The target was an OB-fold domain-containing protein from Mesorhizobium, possibly a single domain of it, with this sequence: MQWVECSGNGRIYSYSVTRRGDPYAIAFVTLDEGPKMMTNIVDCPVDKIAIDQQVSVVFRDLEGVPTPMFRPSAAL

The binder was an antibody Fv, and it started as: VH: EVQLQQSGAELVRPGALVKLSCKASGFTSTNYRIHWVKQRPEQGLEWIGRIVMSSGNTIYDPKFQGKASITADTSSNTAYLQLSSLTSEDTAVYYCARTELFGLTTAMKYWGQGTSVTVSS VL: DIQMTQSPASLSVSVGETVTITCRASENIDFLRAWYQQKQGKSPQLLVYAADNLADGVPSRFSGSGSGTQYSLKINSLQSEDFGNYYCQHEGSSGIWTFGGGTKLEIK

Predicted complex (target, then binder):
């Protein structure tokens, strides 16, 4: 499945937080289309990350290359 | 905790070149960016560009292409800003700031103390 | 090329009042990257990231909000230490970051 074919939305299936230095989170996200992918959670305070949380893809600059990461979905 | 220590004030002549430094301390990881930010007297903040410490990859605001050159020395956790062909428009305080490649906080959390550059004949 | 317009450029208010500073993008953006506070003679300090997340250690009287082209920083019950300059910031998809023009907050 290509990113062009996905909504870019999903839910956190599982996550792990590393707290050495600034916190970062690695997560498995279940896409709305079904597949799971391993990715980073961004734009979220560490104490607000939760299993089944709705998330949306954001493309972050990683060494000049837009790289998919996931943030909490915007509220309606 | 991450700290950014910048080099001391510079007084330079028009047409000259200056190289400023920003040394990061607090951990050994190189998975971060150093950004350079210009602030002229009584003016706002201007983003110059950033370097990814692990790879040396750079991006510049087009306004600073040809003026600014950003480099890094990963062995010393130090980033550099070189400003060339200095004019009075380059008189400013220059800040470095750090963002993490993978961090939950995705904005400039750590700032250096600033380096004053004065271009005077 | 996205431009960030802050308003007001300056504001004179009393301690205890509630203040709202706005930041308008020249076109729709995903979300505002950050708000910073800069006190005279000091480095900027992060207040809010990704539109509405308070940075660690920032008092809860600060809040960010907005979407699309309109973003706001609100300061409830203003304290004497809140006077200074405030800047919004956008991160472009090309990796270029842009600050707003700033808002000077002064004691009345």
């Amino acid at each position: 499945m290509q990113w062009v074919e996905c909504s870019g939305n999903g839910r956190i299936y599982s996550y792990s937080v590393t707290r050495r230095g600034d916190p970062y989170a690695i997560a498995f996200v279940t896409l709305d289309e079904g597949p799971k992918m391993m990715t980073n959670i961004v734009d979220c305070p560490v104490d607000k990350i939760a299993i089944d949380q709705q998330v949306s893809v954001v493309f972050r600059d990683l060494e000049g290359v837009p790289t998919p990461m996931f943030r909490p979905s915007a509220a309606l | 905790e991450v700290q950014l220590q910048q080099s001391g004030a510079e007084l330079v002549r028009p047409g000259a070149l200056v190289k400023l430094s920003c040394k990061a301390s607090g951990f050994t990881s190189t998975n971060y960016r150093i950004h350079w930010v210009k602030q002229r007297p009584e003016q706002g903040l201007e983003w110059i560009g950033r370097i990814v410490m692990s790879s040396g990859n750079t991006i510049y605001d087009p306004k600073f292409q040809g003026k600014a050159s950003i480099t890094a020395d990963t062995s010393s956790n130090t980033a550099y800003l070189q400003l060339s062909s200095l004019t009075s428009e380059d008189t400013a305080v220059y800040y470095c700031a750090r963002t993490e490649l993978f961090g939950l906080t995705t904005a400039m959390k750590y700032w250096g103390q600033g380096t004053s550059v004065t271009v005077s004949s | 090329d996205i431009q960030m317009t802050q308003s007001p450029a300056s504001l004179s208010v009393s301690v205890g009042e509630t203040v709202t500073i706005t930041c308008r993008a020249s076109e729709n953006i995903d979300f505002l990257r950050a708000w910073y506070q800069q006190k005279q003679g000091k480095s900027p300090q992060l207040l809010v990231y990704a539109a509405d997340n308070l940075a660690d250690g920032v008092p809860s009287r600060f809040s960010g909000s907005g979407s699309g082209t309109q973003y706001s920083l609100k300061i409830n019950s203003l304290q004497s230490e809140d006077f200074g300059n405030y800047y919004c910031q956008h991160e472009g998809s090309s990796g270029i970051w842009t600050f707003g023009g700033g808002t000077k907050l002064e004691i009345k």

The site centred on a loop carrying Asp43, Cys44 and Pro45, and on strand residues including Arg60, Asp61 and Leu62. Loops bearing Asp22 and Glu63 extended it. CDR-H3 spanned much of this surface, CDR-H2 met Asp61 and Glu63, and VL gathered around Asp43 and Arg60.

All the structures and binding effects here were computed, and only experiments could confirm them. Numbering runs sequentially along each chain. Antibody residues are marked VH or VL, and unmarked residues belong to the target. Each mutant was compared with the parent sequence, meaning the best design up to that point.

## Mutant 1

We began with VH Leu101Tyr and VL Ala50Phe, and the modelled interaction got much weaker. In the parent sequence, VH Leu101 rested against Leu62 and VL Ala50 against Asp43. The mutant could not be placed on the target with confidence. Either aromatic ring may have been too big for its space.

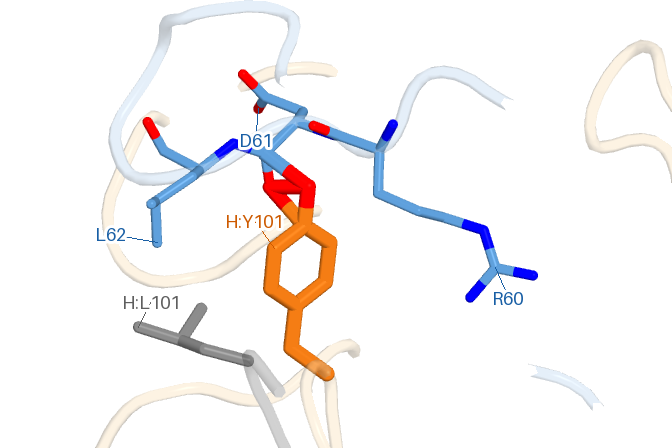
VH Leu101Tyr near Arg60, Asp61 and Leu62, with the old side chain gray, the new one orange and target residues blue. The close-ups each come from a single predicted structure, whose polar contacts are dashed; the text goes by what most predictions agree on, which may be fewer bonds.

## Mutant 2

With VH Asn57Phe, VH Phe102Thr and VL Phe31Trp, the modelled interaction was far weaker. VH Phe57 touched Gly64 but could not make the asparagine's hydrogen bond to the Glu63 backbone. VH Thr102 kept Asn40 while losing Leu62 and Met69, and VL Trp31 kept Arg71 while losing Asp43 and Val58. A new salt bridge from VL Asp30 to Arg71 apparently could not offset these losses.

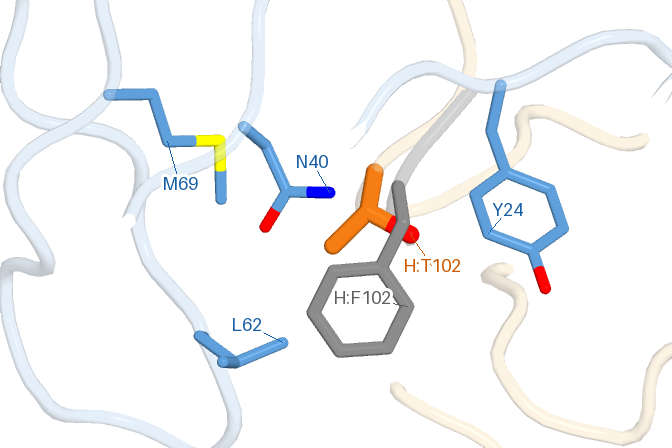
VH Phe102Thr with Tyr24, Asn40, Leu62 and Met69.

## Mutant 3

Pairing VL Asn53Arg with VL Glu91Tyr weakened the modelled interaction sharply. The arginine added backbone hydrogen bonds to Pro72 and Ala74, but brought its positive charge close to Arg71. The tyrosine lay against Arg60 and Asp61, giving up the glutamate's salt bridge to Arg60. Both mutations made VL more positive beside target arginines, which plausibly outweighed the new contacts.

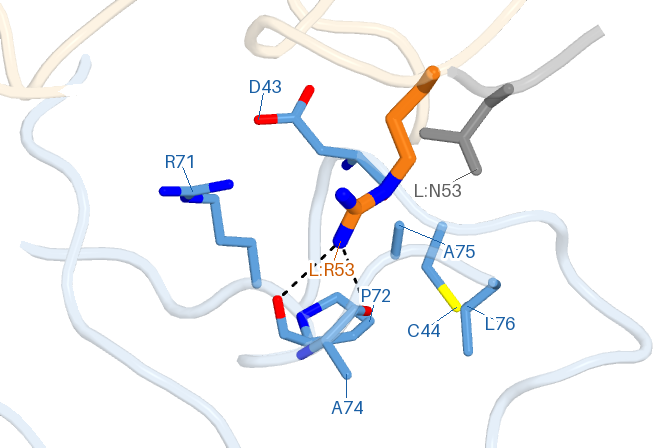
VL Asn53Arg with Asp43, Arg71, Pro72 and Ala74.

## Mutant 4

Next came VH Phe102Ile and VL Phe31Tyr, and the modelled interaction got stronger. VL Tyr31, in CDR-L1, preserved the ring's packing against Asp43, Val58 and Arg71 and added hydrogen bonds to Asp43 and Arg60. A hydroxyl suits such a spot because it can both donate and accept. VH Ile102 held Asn40 and Met69 but let go of Leu62, while VH Gly103 and VH Thr106 gained backbone hydrogen bonds to Asp43.

The richer network around Asp43 was a likely explanation, although neither mutation was tested alone. Both were carried forward in the new parent sequence.

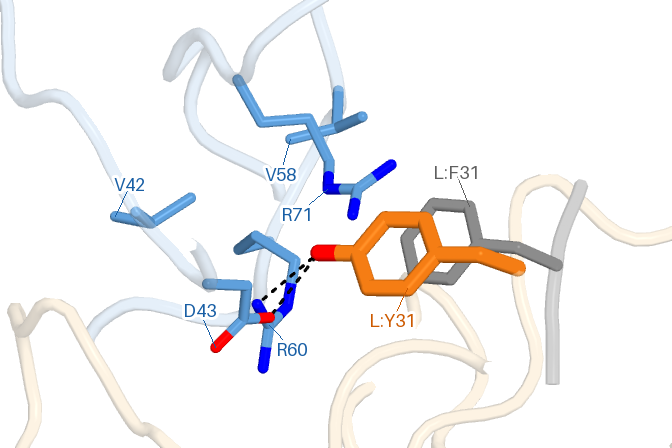
VL Phe31Tyr with Asp43, Val58, Arg60 and Arg71.

## Mutant 5

VH Phe27Met and VH Ser55Glu left the modelled interaction much weaker. The methionine picked up a contact with Gly21, where the phenylalanine had only grazed Asp22. In CDR-H2, however, a serine hydrogen bond to Glu63 gave way to one carboxylate beside another, and VH Asn57 lost its hold on Glu63 too. Charge repulsion seemed the likeliest cause.

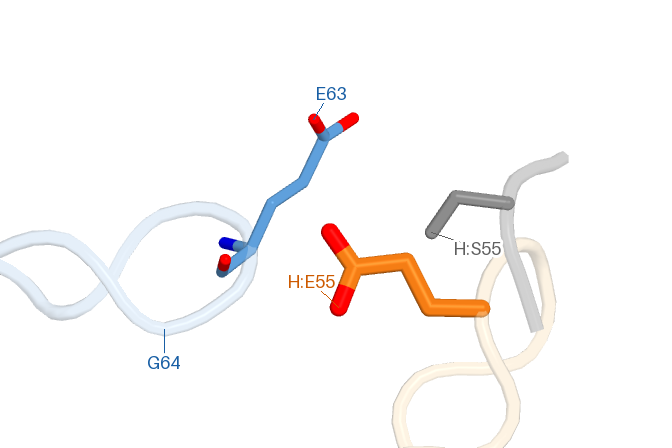
VH Ser55Glu beside Glu63 and Gly64.

## Mutant 6

Combining VH Phe27Ser, VH Leu104Lys and VL Ser93Leu greatly weakened the modelled interaction. VH Ser27 made no lasting contact, and VL Leu93 gained one with Phe59. VH Lys104 retained the backbone hydrogen bonds to Pro23, Asp43 and Cys44, but lost the leucine's packing against Pro23, Val46 and Ile49. That nonpolar patch was probably a poor home for a charged side chain.

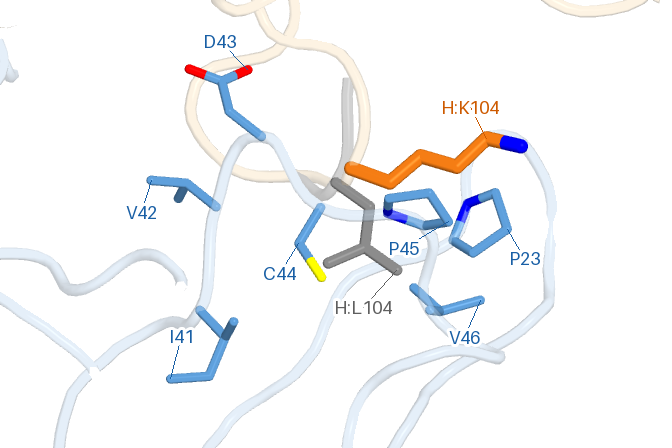
VH Leu104Lys with Pro23, Asp43, Cys44 and Val46.

## Mutant 7

For VH Leu101Ile with VL Tyr49Lys, the modelled interaction was far weaker. No reliable pose emerged, so we had only the old contacts to reason from. Isoleucine branches closer to the backbone than leucine and may have fitted Leu62 poorly. The lysine removed a framework ring that had covered Asp43 and Cys44.

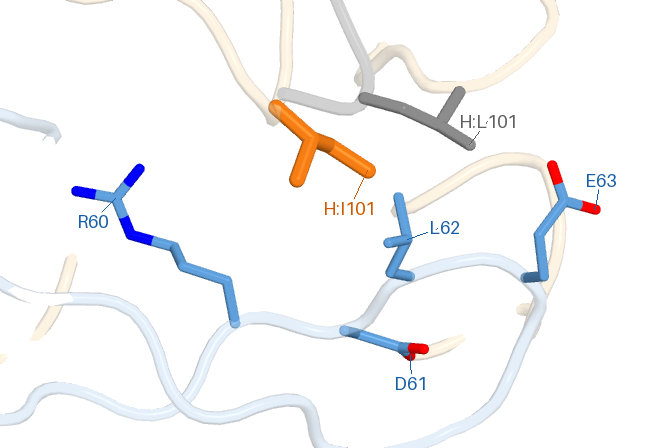
VH Leu101Ile near Arg60, Asp61, Leu62 and Glu63.

## Mutant 8

With VH Ser54Asp, VH Thr105Asn and VL Tyr49Phe, the modelled interaction became stronger. VH Asp54 had no steady partner, and VH Asn105 only brushed Asp43, as the threonine had. VL Phe49 stayed against Cys44 but no longer against Asp43. Elsewhere, VH Asn57 gained a hydrogen bond to the Gly64 backbone and VL Asp30 reached Val58, while VH Leu104 lost its backbone bond to Asp43.

These contacts did not clearly explain the gain, which may have reflected a small shift in how the Fv sat. All three mutations entered the parent sequence.

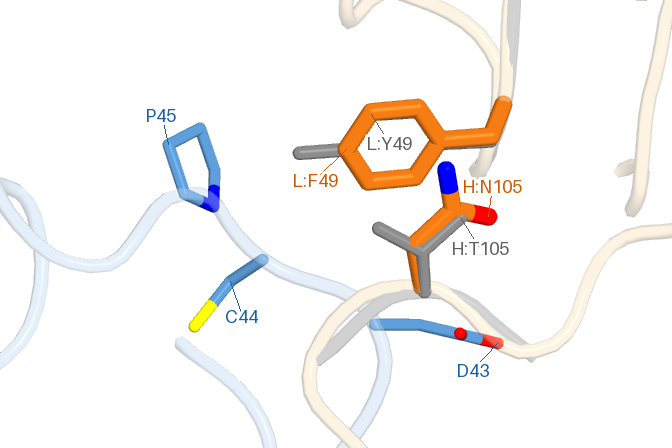
VL Tyr49Phe and VH Thr105Asn beside Asp43, Cys44 and Pro45.

## Mutant 9

VH Arg50Asn, VH Leu101Ile and VH Asn105Tyr together made the modelled interaction much weaker. The short, neutral asparagine could not replace the arginine's salt bridge to Asp61. VH Ile101 merely skimmed Leu62, supporting the idea that shape mattered there, and VH Tyr105 scarcely reached Pro45. VH Asn57 also lost its bond to Gly64, and VH Asp54 ended up near the like charge of Glu63.

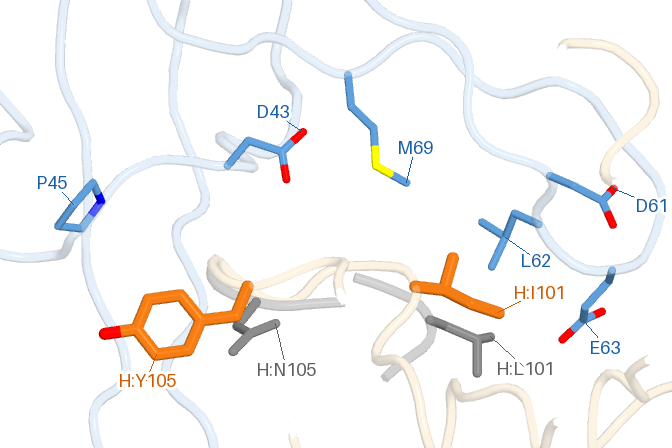
VH Leu101Ile and VH Asn105Tyr with Asp43, Pro45, Asp61 and Leu62.

## Mutant 10

Then came VH Val52Asn, VH Asn57Ser and the reversion VL Phe49Tyr, and the modelled interaction weakened greatly. VH Asn52 traded packing on Glu63 for a hydrogen bond to Asp61. VH Ser57 seemed too short to bond with the Glu63 and Gly64 backbone, and VH Ser55 lost its bond to Glu63 as well. VL Tyr49 contacted Asp43 instead of Cys44. A loosened CDR-H2 was a plausible cause.

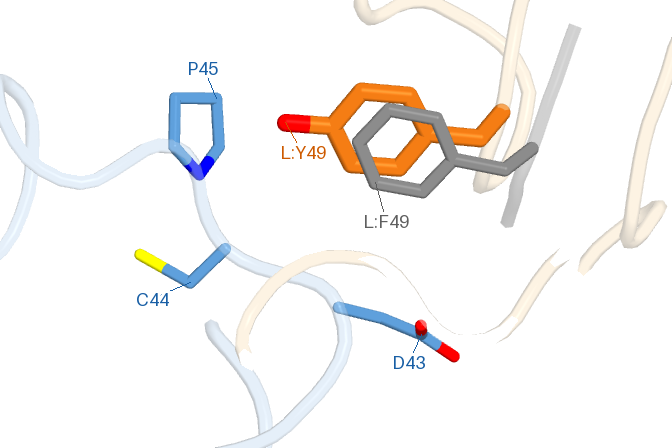
VL Phe49Tyr with Asp43, Cys44 and Pro45.

## Mutant 11

VH Asn57Thr and VH Thr106Ser gave a far weaker modelled interaction. VH Ser106 preserved the hydrogen bonds to Asp43 and Arg60 but, lacking the methyl group, no longer packed against Asp43. VH Thr57 lost the backbone bonds to Glu63 and Gly64. As with serine, a short hydroxyl side chain appeared unable to stand in for the amide at VH position 57.

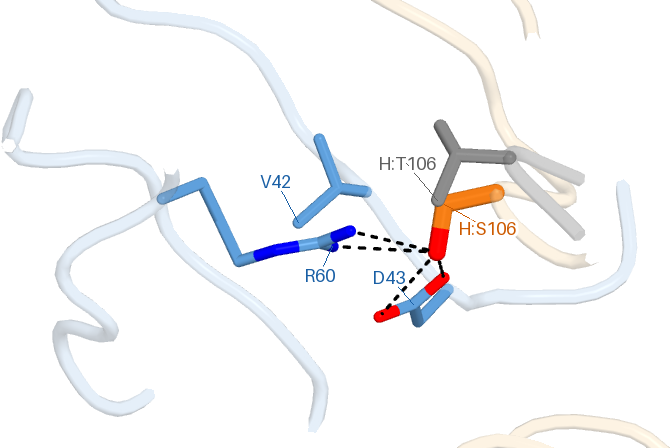
VH Thr106Ser with Val42, Asp43 and Arg60.

## Mutant 12

On introducing VH Gly103Val, VH Tyr110Ile and VL Glu91Thr, we saw a much weaker modelled interaction. The complex was too uncertain to read. In the parent sequence, these positions supplied a backbone bond to Asp43, a hydrogen bond to Asp22 and the salt bridge to Arg60, respectively. Valine may have restricted the CDR-H3 backbone, and neither of the other replacements could reproduce the original chemistry.

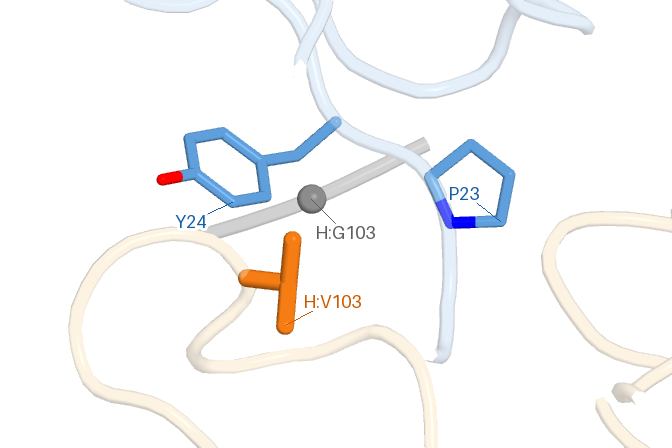
VH Gly103Val near Pro23 and Tyr24.

## Mutant 13

VH Arg33Lys with VH Leu104Pro made the modelled interaction weaker. The lysine kept the bond to the Asp61 backbone and added a salt bridge to that residue. Proline still packed against Pro23 and Val46 and picked up Pro45, but lost Tyr24 and Ile49. The backbone bond to Pro23 also disappeared, as expected for a residue with no amide hydrogen, and VH Tyr110 came away from Asp22. Those losses probably outweighed the salt bridge.

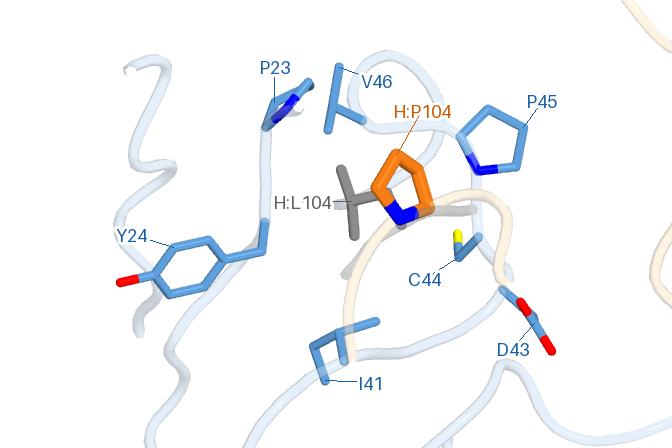
VH Leu104Pro with Pro23, Tyr24, Cys44, Pro45 and Val46.

## Mutant 14

VH Thr106Gly, together with the reversions VL Tyr31Phe and VL Phe49Tyr, weakened the modelled interaction by a wide margin. The first two mutations each removed a hydroxyl and the hydrogen bonds to Asp43 and Arg60, although VL Phe31 still packed well. VL Tyr49 again exchanged Cys44 for Asp43. VL Arg33 formed a salt bridge to Asp43, but this apparently could not replace the lost network.

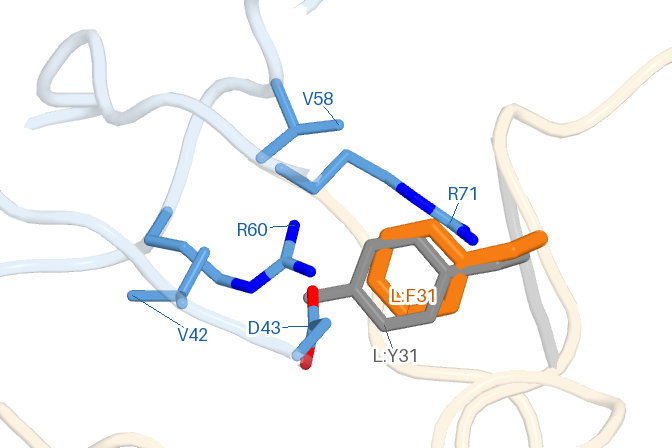
VL Tyr31Phe with Asp43, Val58, Arg60 and Arg71.

## Mutant 15

With VH Asn57Tyr, VH Ile102Thr and VL Ser93Ile, the modelled interaction got weaker. VH Tyr57 lay against Glu63 and Gly64 and kept the backbone bond to Gly64, but not the one to Glu63. VH Thr102 still touched Asn40 and Met69, though with less nonpolar surface, and VL Ile93 remained peripheral. Since VL gained contacts elsewhere, the structure only partly explained the decline.

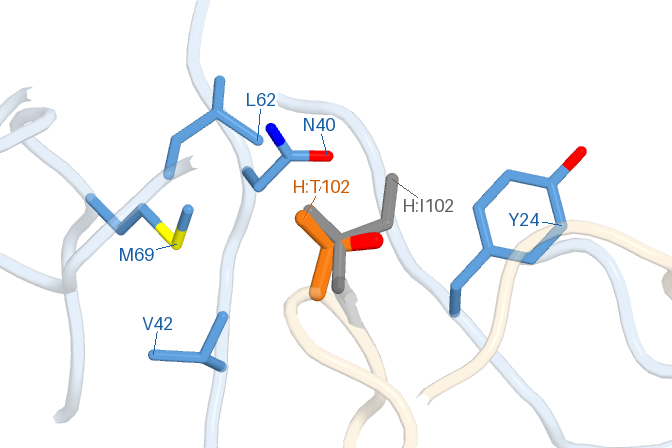
VH Ile102Thr with Asn40, Leu62 and Met69.

## Mutant 16

VH Arg50His, VH Tyr110His and VL Arg33Leu produced a much weaker modelled interaction. No dependable binding arrangement was found. Histidine, shorter and mostly neutral, was unlikely to maintain the salt bridge from VH Arg50 to Asp61, and may not have reached Asp22 as VH Tyr110 had. Leucine removed a like charge beside Arg60, but any benefit was hidden in this combination.

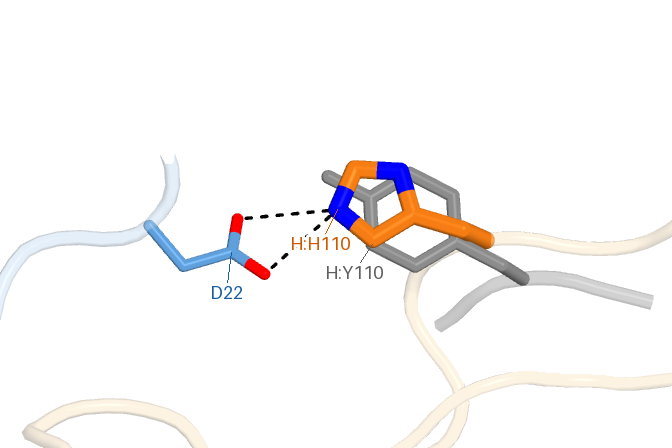
VH Tyr110His beside Asp22.

## The resulting design

The best design was mutant 8, whose modelled interaction was far stronger than that of the starting Fv. It carried VH Ser54Asp, VH Phe102Ile, VH Thr105Asn, VL Phe31Tyr and VL Tyr49Phe, and its interface was predicted with confidence.

Its sequence was: VH: EVQLQQSGAELVRPGALVKLSCKASGFTSTNYRIHWVKQRPEQGLEWIGRIVMDSGNTIYDPKFQGKASITADTSSNTAYLQLSSLTSEDTAVYYCARTELIGLNTAMKYWGQGTSVTVSS VL: DIQMTQSPASLSVSVGETVTITCRASENIDYLRAWYQQKQGKSPQLLVFAADNLADGVPSRFSGSGSGTQYSLKINSLQSEDFGNYYCQHEGSSGIWTFGGGTKLEIK

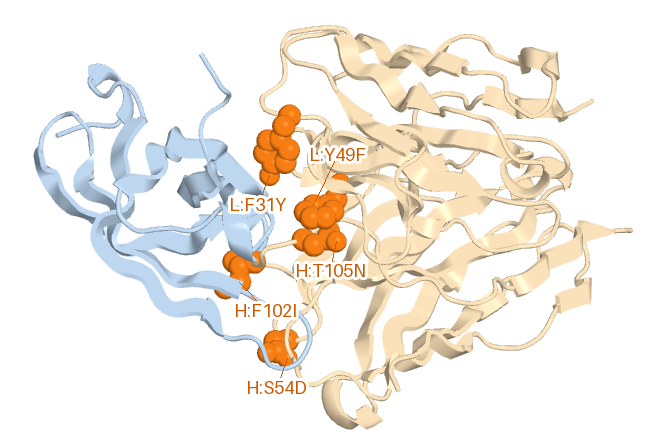
The whole final complex, with the target pale blue, the binder pale orange and side chains that differ from the start shown as orange spheres.

## What this target wants

Because mutations always came in groups, the preferences at single positions remained inferences. At the centre, the predictions favored hydroxyl-bearing side chains that both packed and hydrogen bonded: VL Tyr31 and VH Thr106, each engaging Asp43 and Arg60. They favored opposite charges for the neighbouring Arg60 and Asp61, supplied by VL Glu91 and VH Arg50.

In CDR-H3, they favored backbone bonding through VH Gly103 and VH Leu104, with aliphatic side chains alongside: VH Leu101 on Leu62, VH Ile102 on Asn40 and Met69, and VH Leu104 on Pro23, Tyr24, Val46 and Ile49. At the edges, the preferred design had neutral polar VH Ser55 and VH Asn57 at the Glu63 loop, VH Lys109 and VH Tyr110 at Asp22, and the ring of VL Phe49 against Cys44.

The predictions argued against an acid facing Glu63, added positive charge near Arg71, lysine or proline at VH position 104, and isoleucine or tyrosine at VH position 101. They also discouraged replacing VH Asn57 or giving up the salt bridges to Arg60 and Asp61, even when new contacts appeared in exchange.